Mutating a minibinder against Paenibacillus FlgN

The target is the flagellar protein FlgN from Paenibacillus.

Target sequence: MAEVEEQLLDSCKRLVAIQQKQLQIAQLERYDTQIDDIYQLEAPKLEQQKNIDSIRVATADFTLLSSHAEAKLLNSIEELRSLNDQLQFIISQWYDENSRSMRQVSVQRKTLQSYGGMYSNDVISYYIDSKN

Starting binder sequence: MLEEIMEEREEKLKIFDKKIAELRRKLEKRDDDDDDDDEDEDRNEVLNVLLEALIKYYLKNWREVLDEIEKGVKENKDDDD

All structures and outcomes here were computed by prediction rather than measured, and real binding may differ.

The first variant carried L54V, in the binder's second helix, where leucine lay against target I35, I38, Y39 and E42. Predicted affinity was about the same as for the starting design, which remained the reference, the best design so far. Valine kept I35 and Y39 but lost I38 and E42, and the binder shifted. A shorter hydrophobic side chain apparently sufficed here.

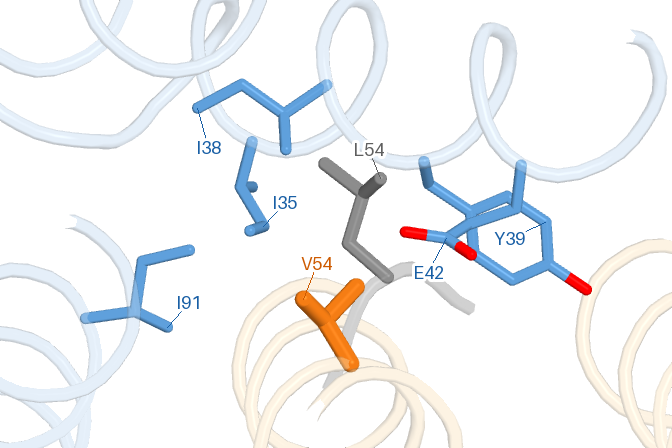
L54V near target I35, I38, Y39 and E42, with the old side chain in gray, the new one in orange and target residues in blue. These views use one predicted model apiece and draw its polar contacts as dashes; only those that persist from model to model count as bonds in the text.

L59F enlarged a second-helix leucine that touched target N84, L87 and Q88 and made a backbone hydrogen bond to N84. The variant scored level with the reference and was not kept. Phenylalanine retained the hydrogen bond, L87 and Q88, while trading packing against N84 for I91. The ring seems to have fitted without adding much.

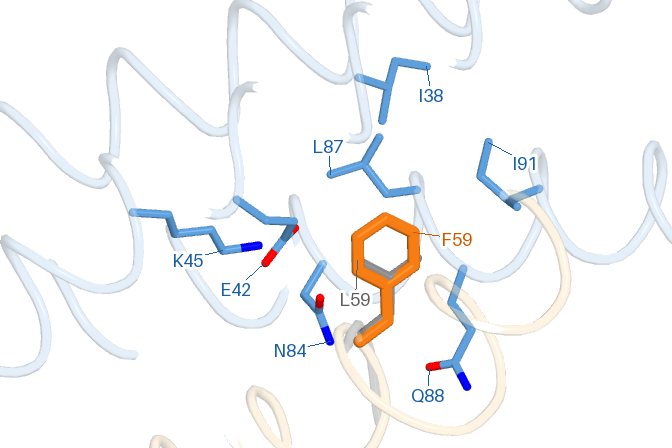
L59F near target N84, L87, Q88 and I91.

R9Y/E70P altered both helices. In the first, R9 formed a salt bridge with target E42 and a hydrogen bond with Q49; in the second, E70 touched target L74 and I77 and paired with R81. The variant was predicted to bind more weakly and was dropped. The binder docked differently, with Y9 at target N84 and Q88 and P70 only grazing I35. Lost salt bridges could be responsible, as could proline's tendency to disrupt helices.

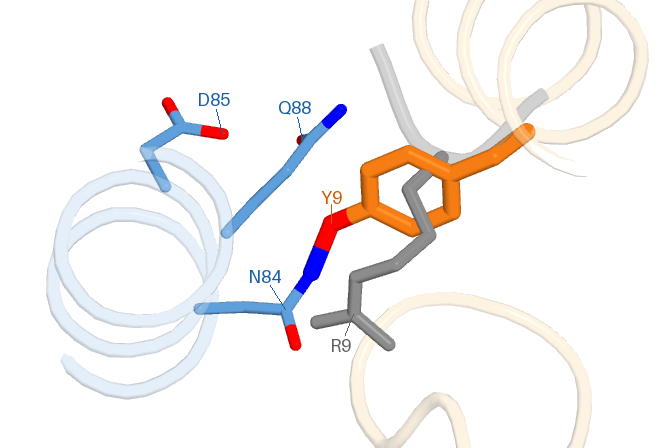
R9Y near target N84, D85 and Q88, with the reference binder superimposed.

V49K/I55M changed two second-helix residues. V49 had no stable contact with the target, whereas I55 rested on target I91, S92 and Y95. The pair was predicted to strengthen binding and became the reference. K49 also stayed clear of the target, while M55 kept the same partners and added a backbone hydrogen bond to Q88. Elsewhere, binder N48 gained a hydrogen bond to target S99, and binder R9 lost its salt bridge. Flexible methionine may fit this patch better than branched isoleucine, but lysine also favors helices more than valine does, so neither earns the credit alone.

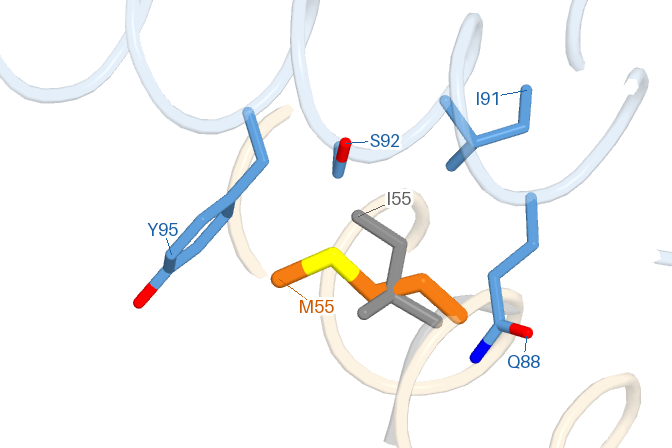
I55M near target Q88, I91, S92 and Y95.

E10L/E45L replaced two glutamates: E10, in the first helix, formed a salt bridge with target K50, and E45, in the second, touched target M102. Predicted affinity hardly moved, and the reference stood. L10 settled against target L46, and L45 stayed on M102. New hydrophobic contact may have offset the lost charge pairing.

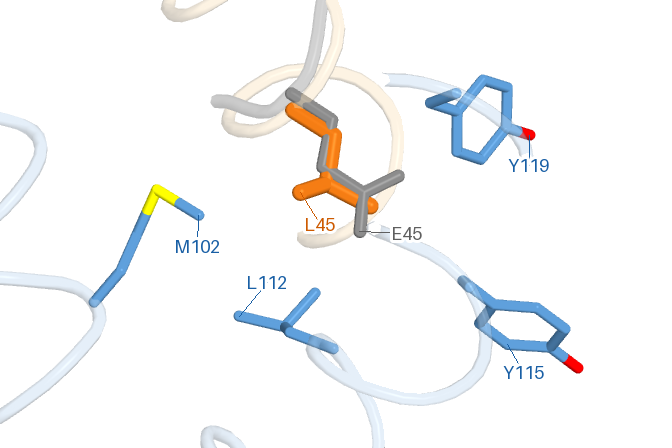
E45L near target M102, L112, Y115 and Y119.

E52L/W62T came next, both in the second helix. E52 touched target Y95, while W62 lay among target L15, K45, Q49 and N84 and hydrogen-bonded to Q19. The variant was expected to leave affinity about the same and was set aside. In a shifted pose, T62 reached only N84, but L52 met target I35, I91, W94, Y95 and N98. A gain at one site may have hidden a loss at the other, so this did not show the tryptophan to be dispensable.

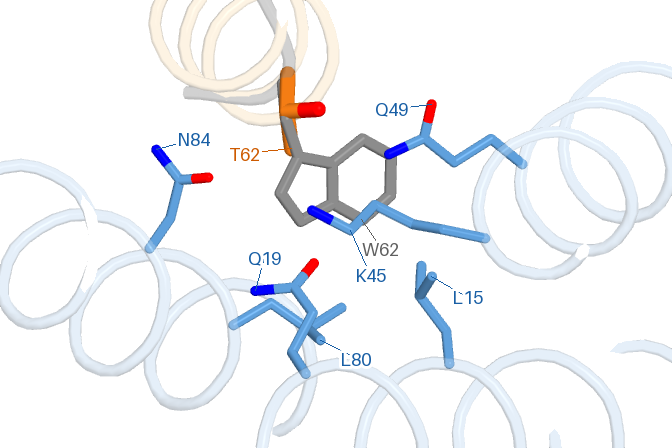
W62T near target L15, Q19, K45, Q49 and N84.

I20L/L51I swapped isomers at two sites. I20, in the first helix, touched target Y39, and L51, in the second, sat against target I35, W94 and Y95. Predicted affinity decreased, and neither mutation was kept. Both residues retained their partners and L20 added target D36, although binder M55 lost target I91. The contacts explain little, but isoleucine's branching near the backbone may have disturbed the local fit.

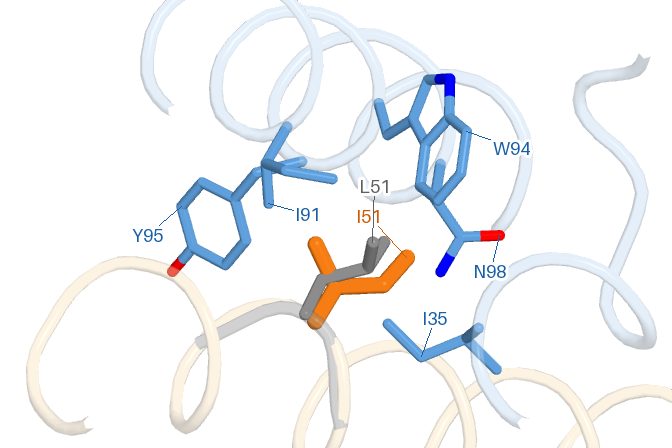
L51I near target I35, I91, W94 and Y95.

R24E/E52R reversed two charges. First-helix R24 formed a salt bridge with target D36 and leaned on Y39, while E52 touched target Y95. The pair was expected to reduce affinity and was discarded. R52 still touched Y95, but E24 lost Y39 and placed a negative charge beside D36. Turning attraction into repulsion is the likeliest cause, though it was not tested alone.

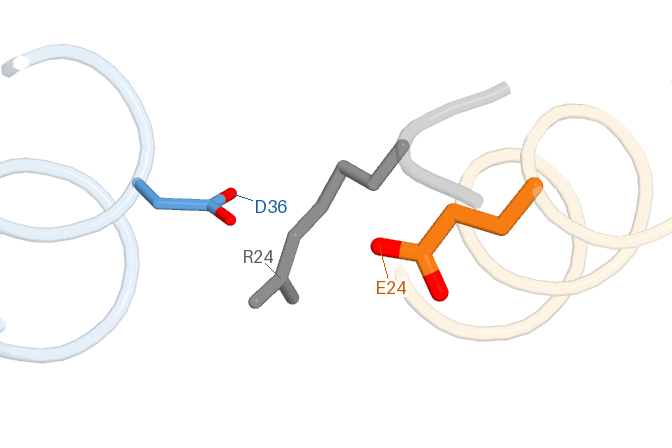
R24E near target D36, with the reference binder superimposed.

L13R put a long, charged side chain in place of a first-helix leucine that touched target L46. The variant was predicted to bind more tightly and became the reference. R13 kept L46 and added a hydrogen bond to the backbone of target E42. Arginine probably suited the site because its hydrocarbon stem could cover the leucine while its tip reached a polar partner.

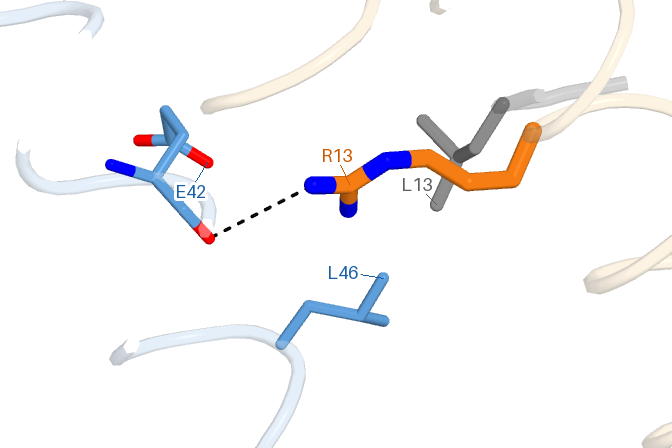
L13R near target E42 and L46.

L27D/D78N involved L27, in the first helix, which only brushed target D32 and I35, and D78, near the binder's C-terminus, which had no lasting target contact. The variant scored far below the reference and was rejected. Neither new residue engaged the target, the pose shifted, and binder L2 and M6 lost contacts with target D53, R56 and V57. Such faint original contacts do not explain so large a drop. Aspartate may have unsettled the helix or its packing within the binder.

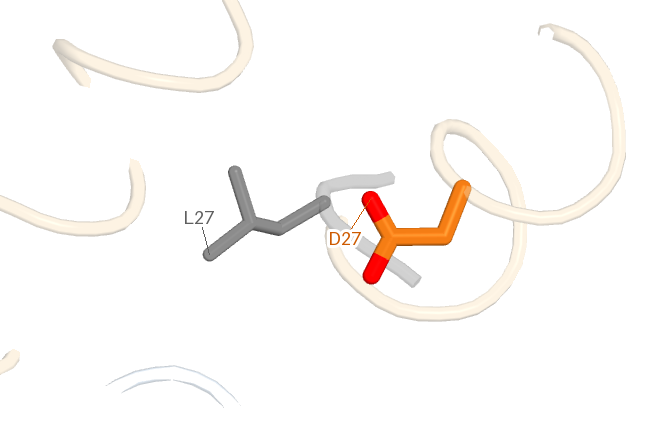
L27D with the reference binder superimposed and no target residue close enough to draw.

E45R/V65L changed two second-helix residues at the edge of the interface, E45 skimming target M102 and V65 just reaching target Q49. Predicted affinity increased, and both mutations entered the reference. R45 remained marginal, while L65 made fuller contact with Q49. Leucine's extra reach and helix preference offer a plausible reason, but the charge reversal may have contributed too.

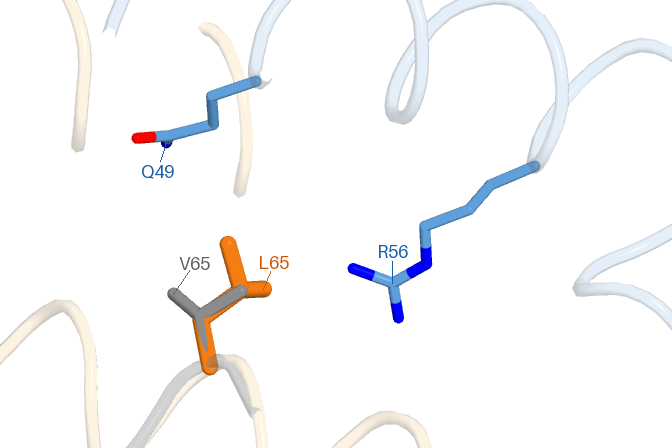
V65L near target Q49 and R56.

In D38E/N48K, both in the second helix, D38 had no stable target partner, while N48 touched target Y95 and M102 and hydrogen-bonded to N98 and S99. No clear change in binding was predicted, so the reference stayed. E38 remained unengaged, and K48 kept only Y95. The asparagine's hydrogen bonds may have been worth little, as is common where water competes for polar groups.

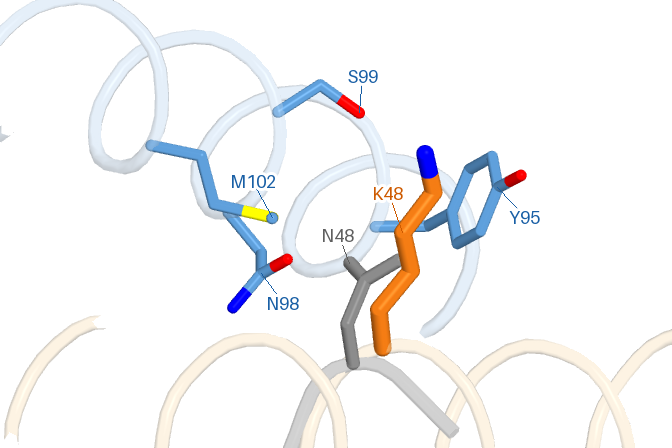
N48K near target Y95, N98, S99 and M102.

D42E lengthened a second-helix aspartate that made no consistent contact with the target. It scored about the same as the reference and was not adopted. Glutamate found no partner either, as might be expected of a conservative change outside the interface.

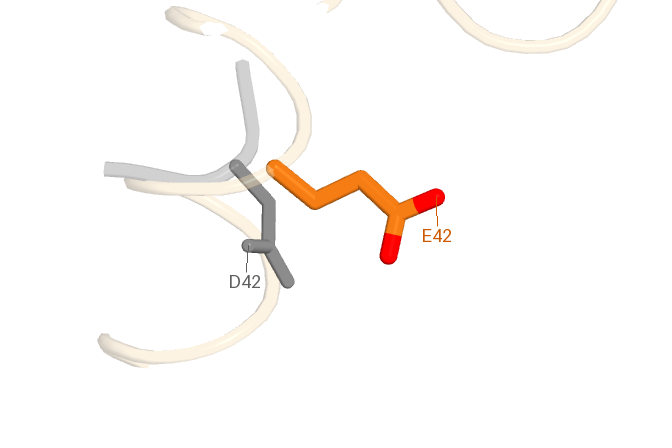
D42E, with no target residue close enough to draw.

L2Q/E41K replaced L2, which touched target R56 and D61 from the start of the first helix, and E41, a second-helix residue without a stable target contact. The pair was predicted to weaken binding and was dropped. Q2 lost its hold, binder M6 came away from target D53, R56 and V57, and K41 sat near the like charge of target R109. A loosened helix end, repulsion or both could account for this.

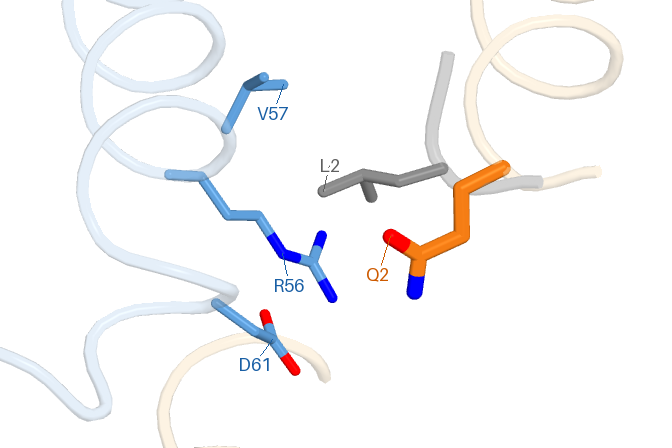
L2Q near target R56, V57 and D61.

D37E altered another second-helix aspartate with no regular target partner. Predicted affinity was essentially unchanged, and the reference was retained. E37 also stayed off the target, so its extra length probably had nothing to act on.

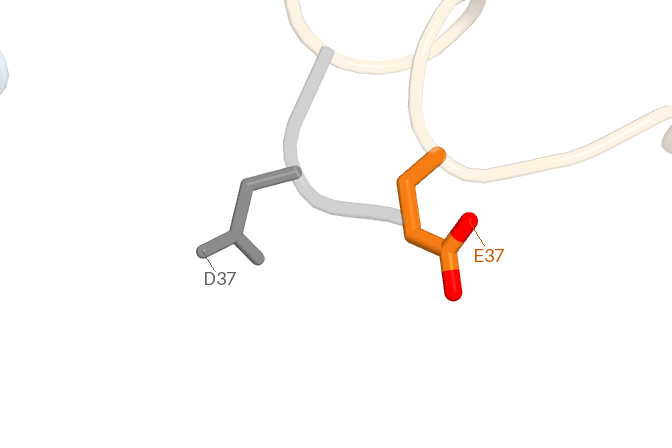
D37E with the reference binder superimposed and no target residue close enough to draw.

E41H returned to the unengaged E41, this time on its own. The variant was predicted to bind about as well as the reference and was not carried forward. Histidine merely grazed target R109. The negative charge therefore seemed unnecessary, although mostly neutral histidine could not reveal whether lysine had been harmful.

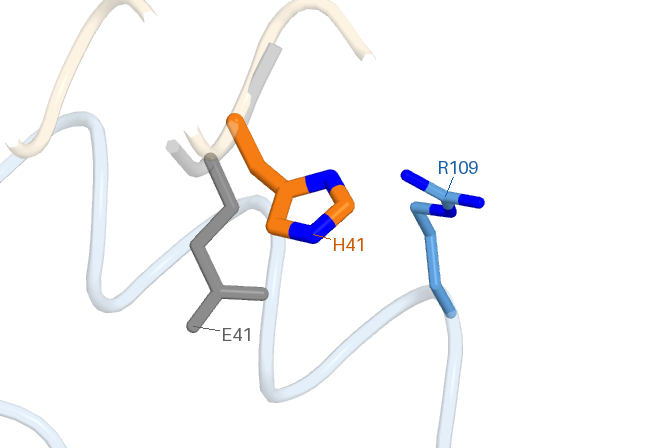
E41H near target R109.

F16L/Y58D removed two aromatic rings. F16, in the first helix, had no persistent target contact, while Y58, in the second, lay against target Y39 and E42. Predicted affinity decreased sharply, and the reference was kept. The binder took a different pose, with L16 at target R81 and D58 at target N84. Aspartate would have removed ring packing and put a negative charge near E42 in the original pose, and losing F16 may have disturbed the binder's own core.

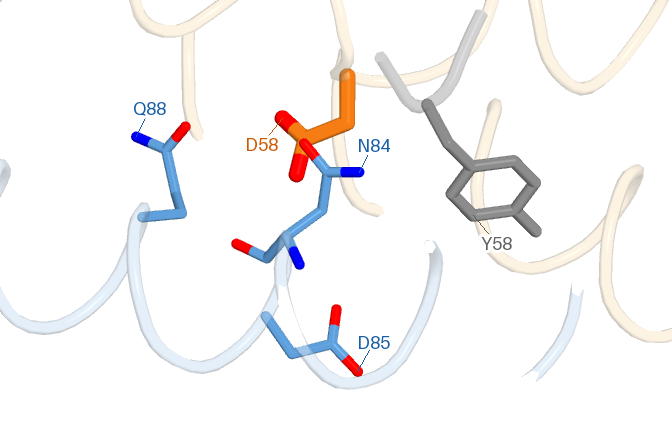
Y58D near target N84, D85 and Q88, with the reference binder superimposed.

The best design overall combined L13R, E45R, V49K, I55M and V65L. It scored far above the starting design, with a confidently predicted interface.

Final binder sequence: MLEEIMEEREEKRKIFDKKIAELRRKLEKRDDDDDDDDEDEDRNRVLNKLLEALMKYYLKNWRELLDEIEKGVKENKDDDD

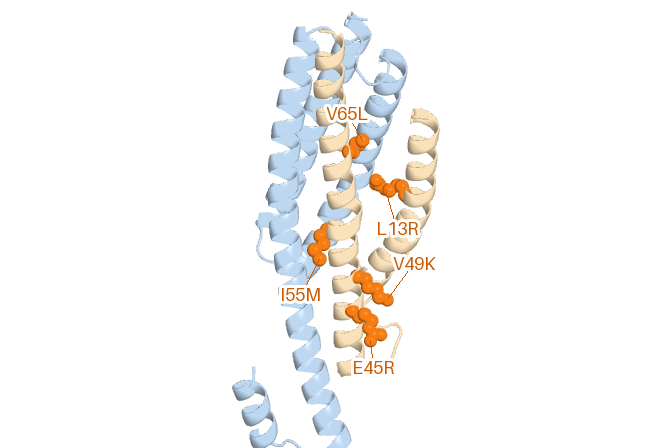
The final complex, with the target in pale blue, the binder in pale orange and side chains that differ from the start as orange spheres.

For this target, the predictions favor a helix that lays hydrophobic side chains along target I35, Y39, L87, I91, W94 and Y95. Binder L47, L50, L51, L54, M55, Y58 and L59 carry this surface, with valine tolerated at 54 and phenylalanine at 59. Further along, binder W62 meets target L15 and Q19, L65 meets Q49, and L66, I69 and V73 cover the patch around F62, L74, I77 and L80. Around these, the predictions favor arginine at binder 13 for target E42 and L46, a positive charge at 24 for target D36, acids at 67 and 70 for target R81, and hydrophobic residues at 2 and 6 near target R56 and V57. Of these preferences, only the gain from R13 was isolated by a single mutation.

The changes to avoid, all inferred from paired mutations, are acids at binder 24, 27 or 58, proline within the binding helix, and the combinations I20L/L51I and L2Q/E41K. Conservative changes at positions off the interface, such as 37 and 42, are predicted to offer little.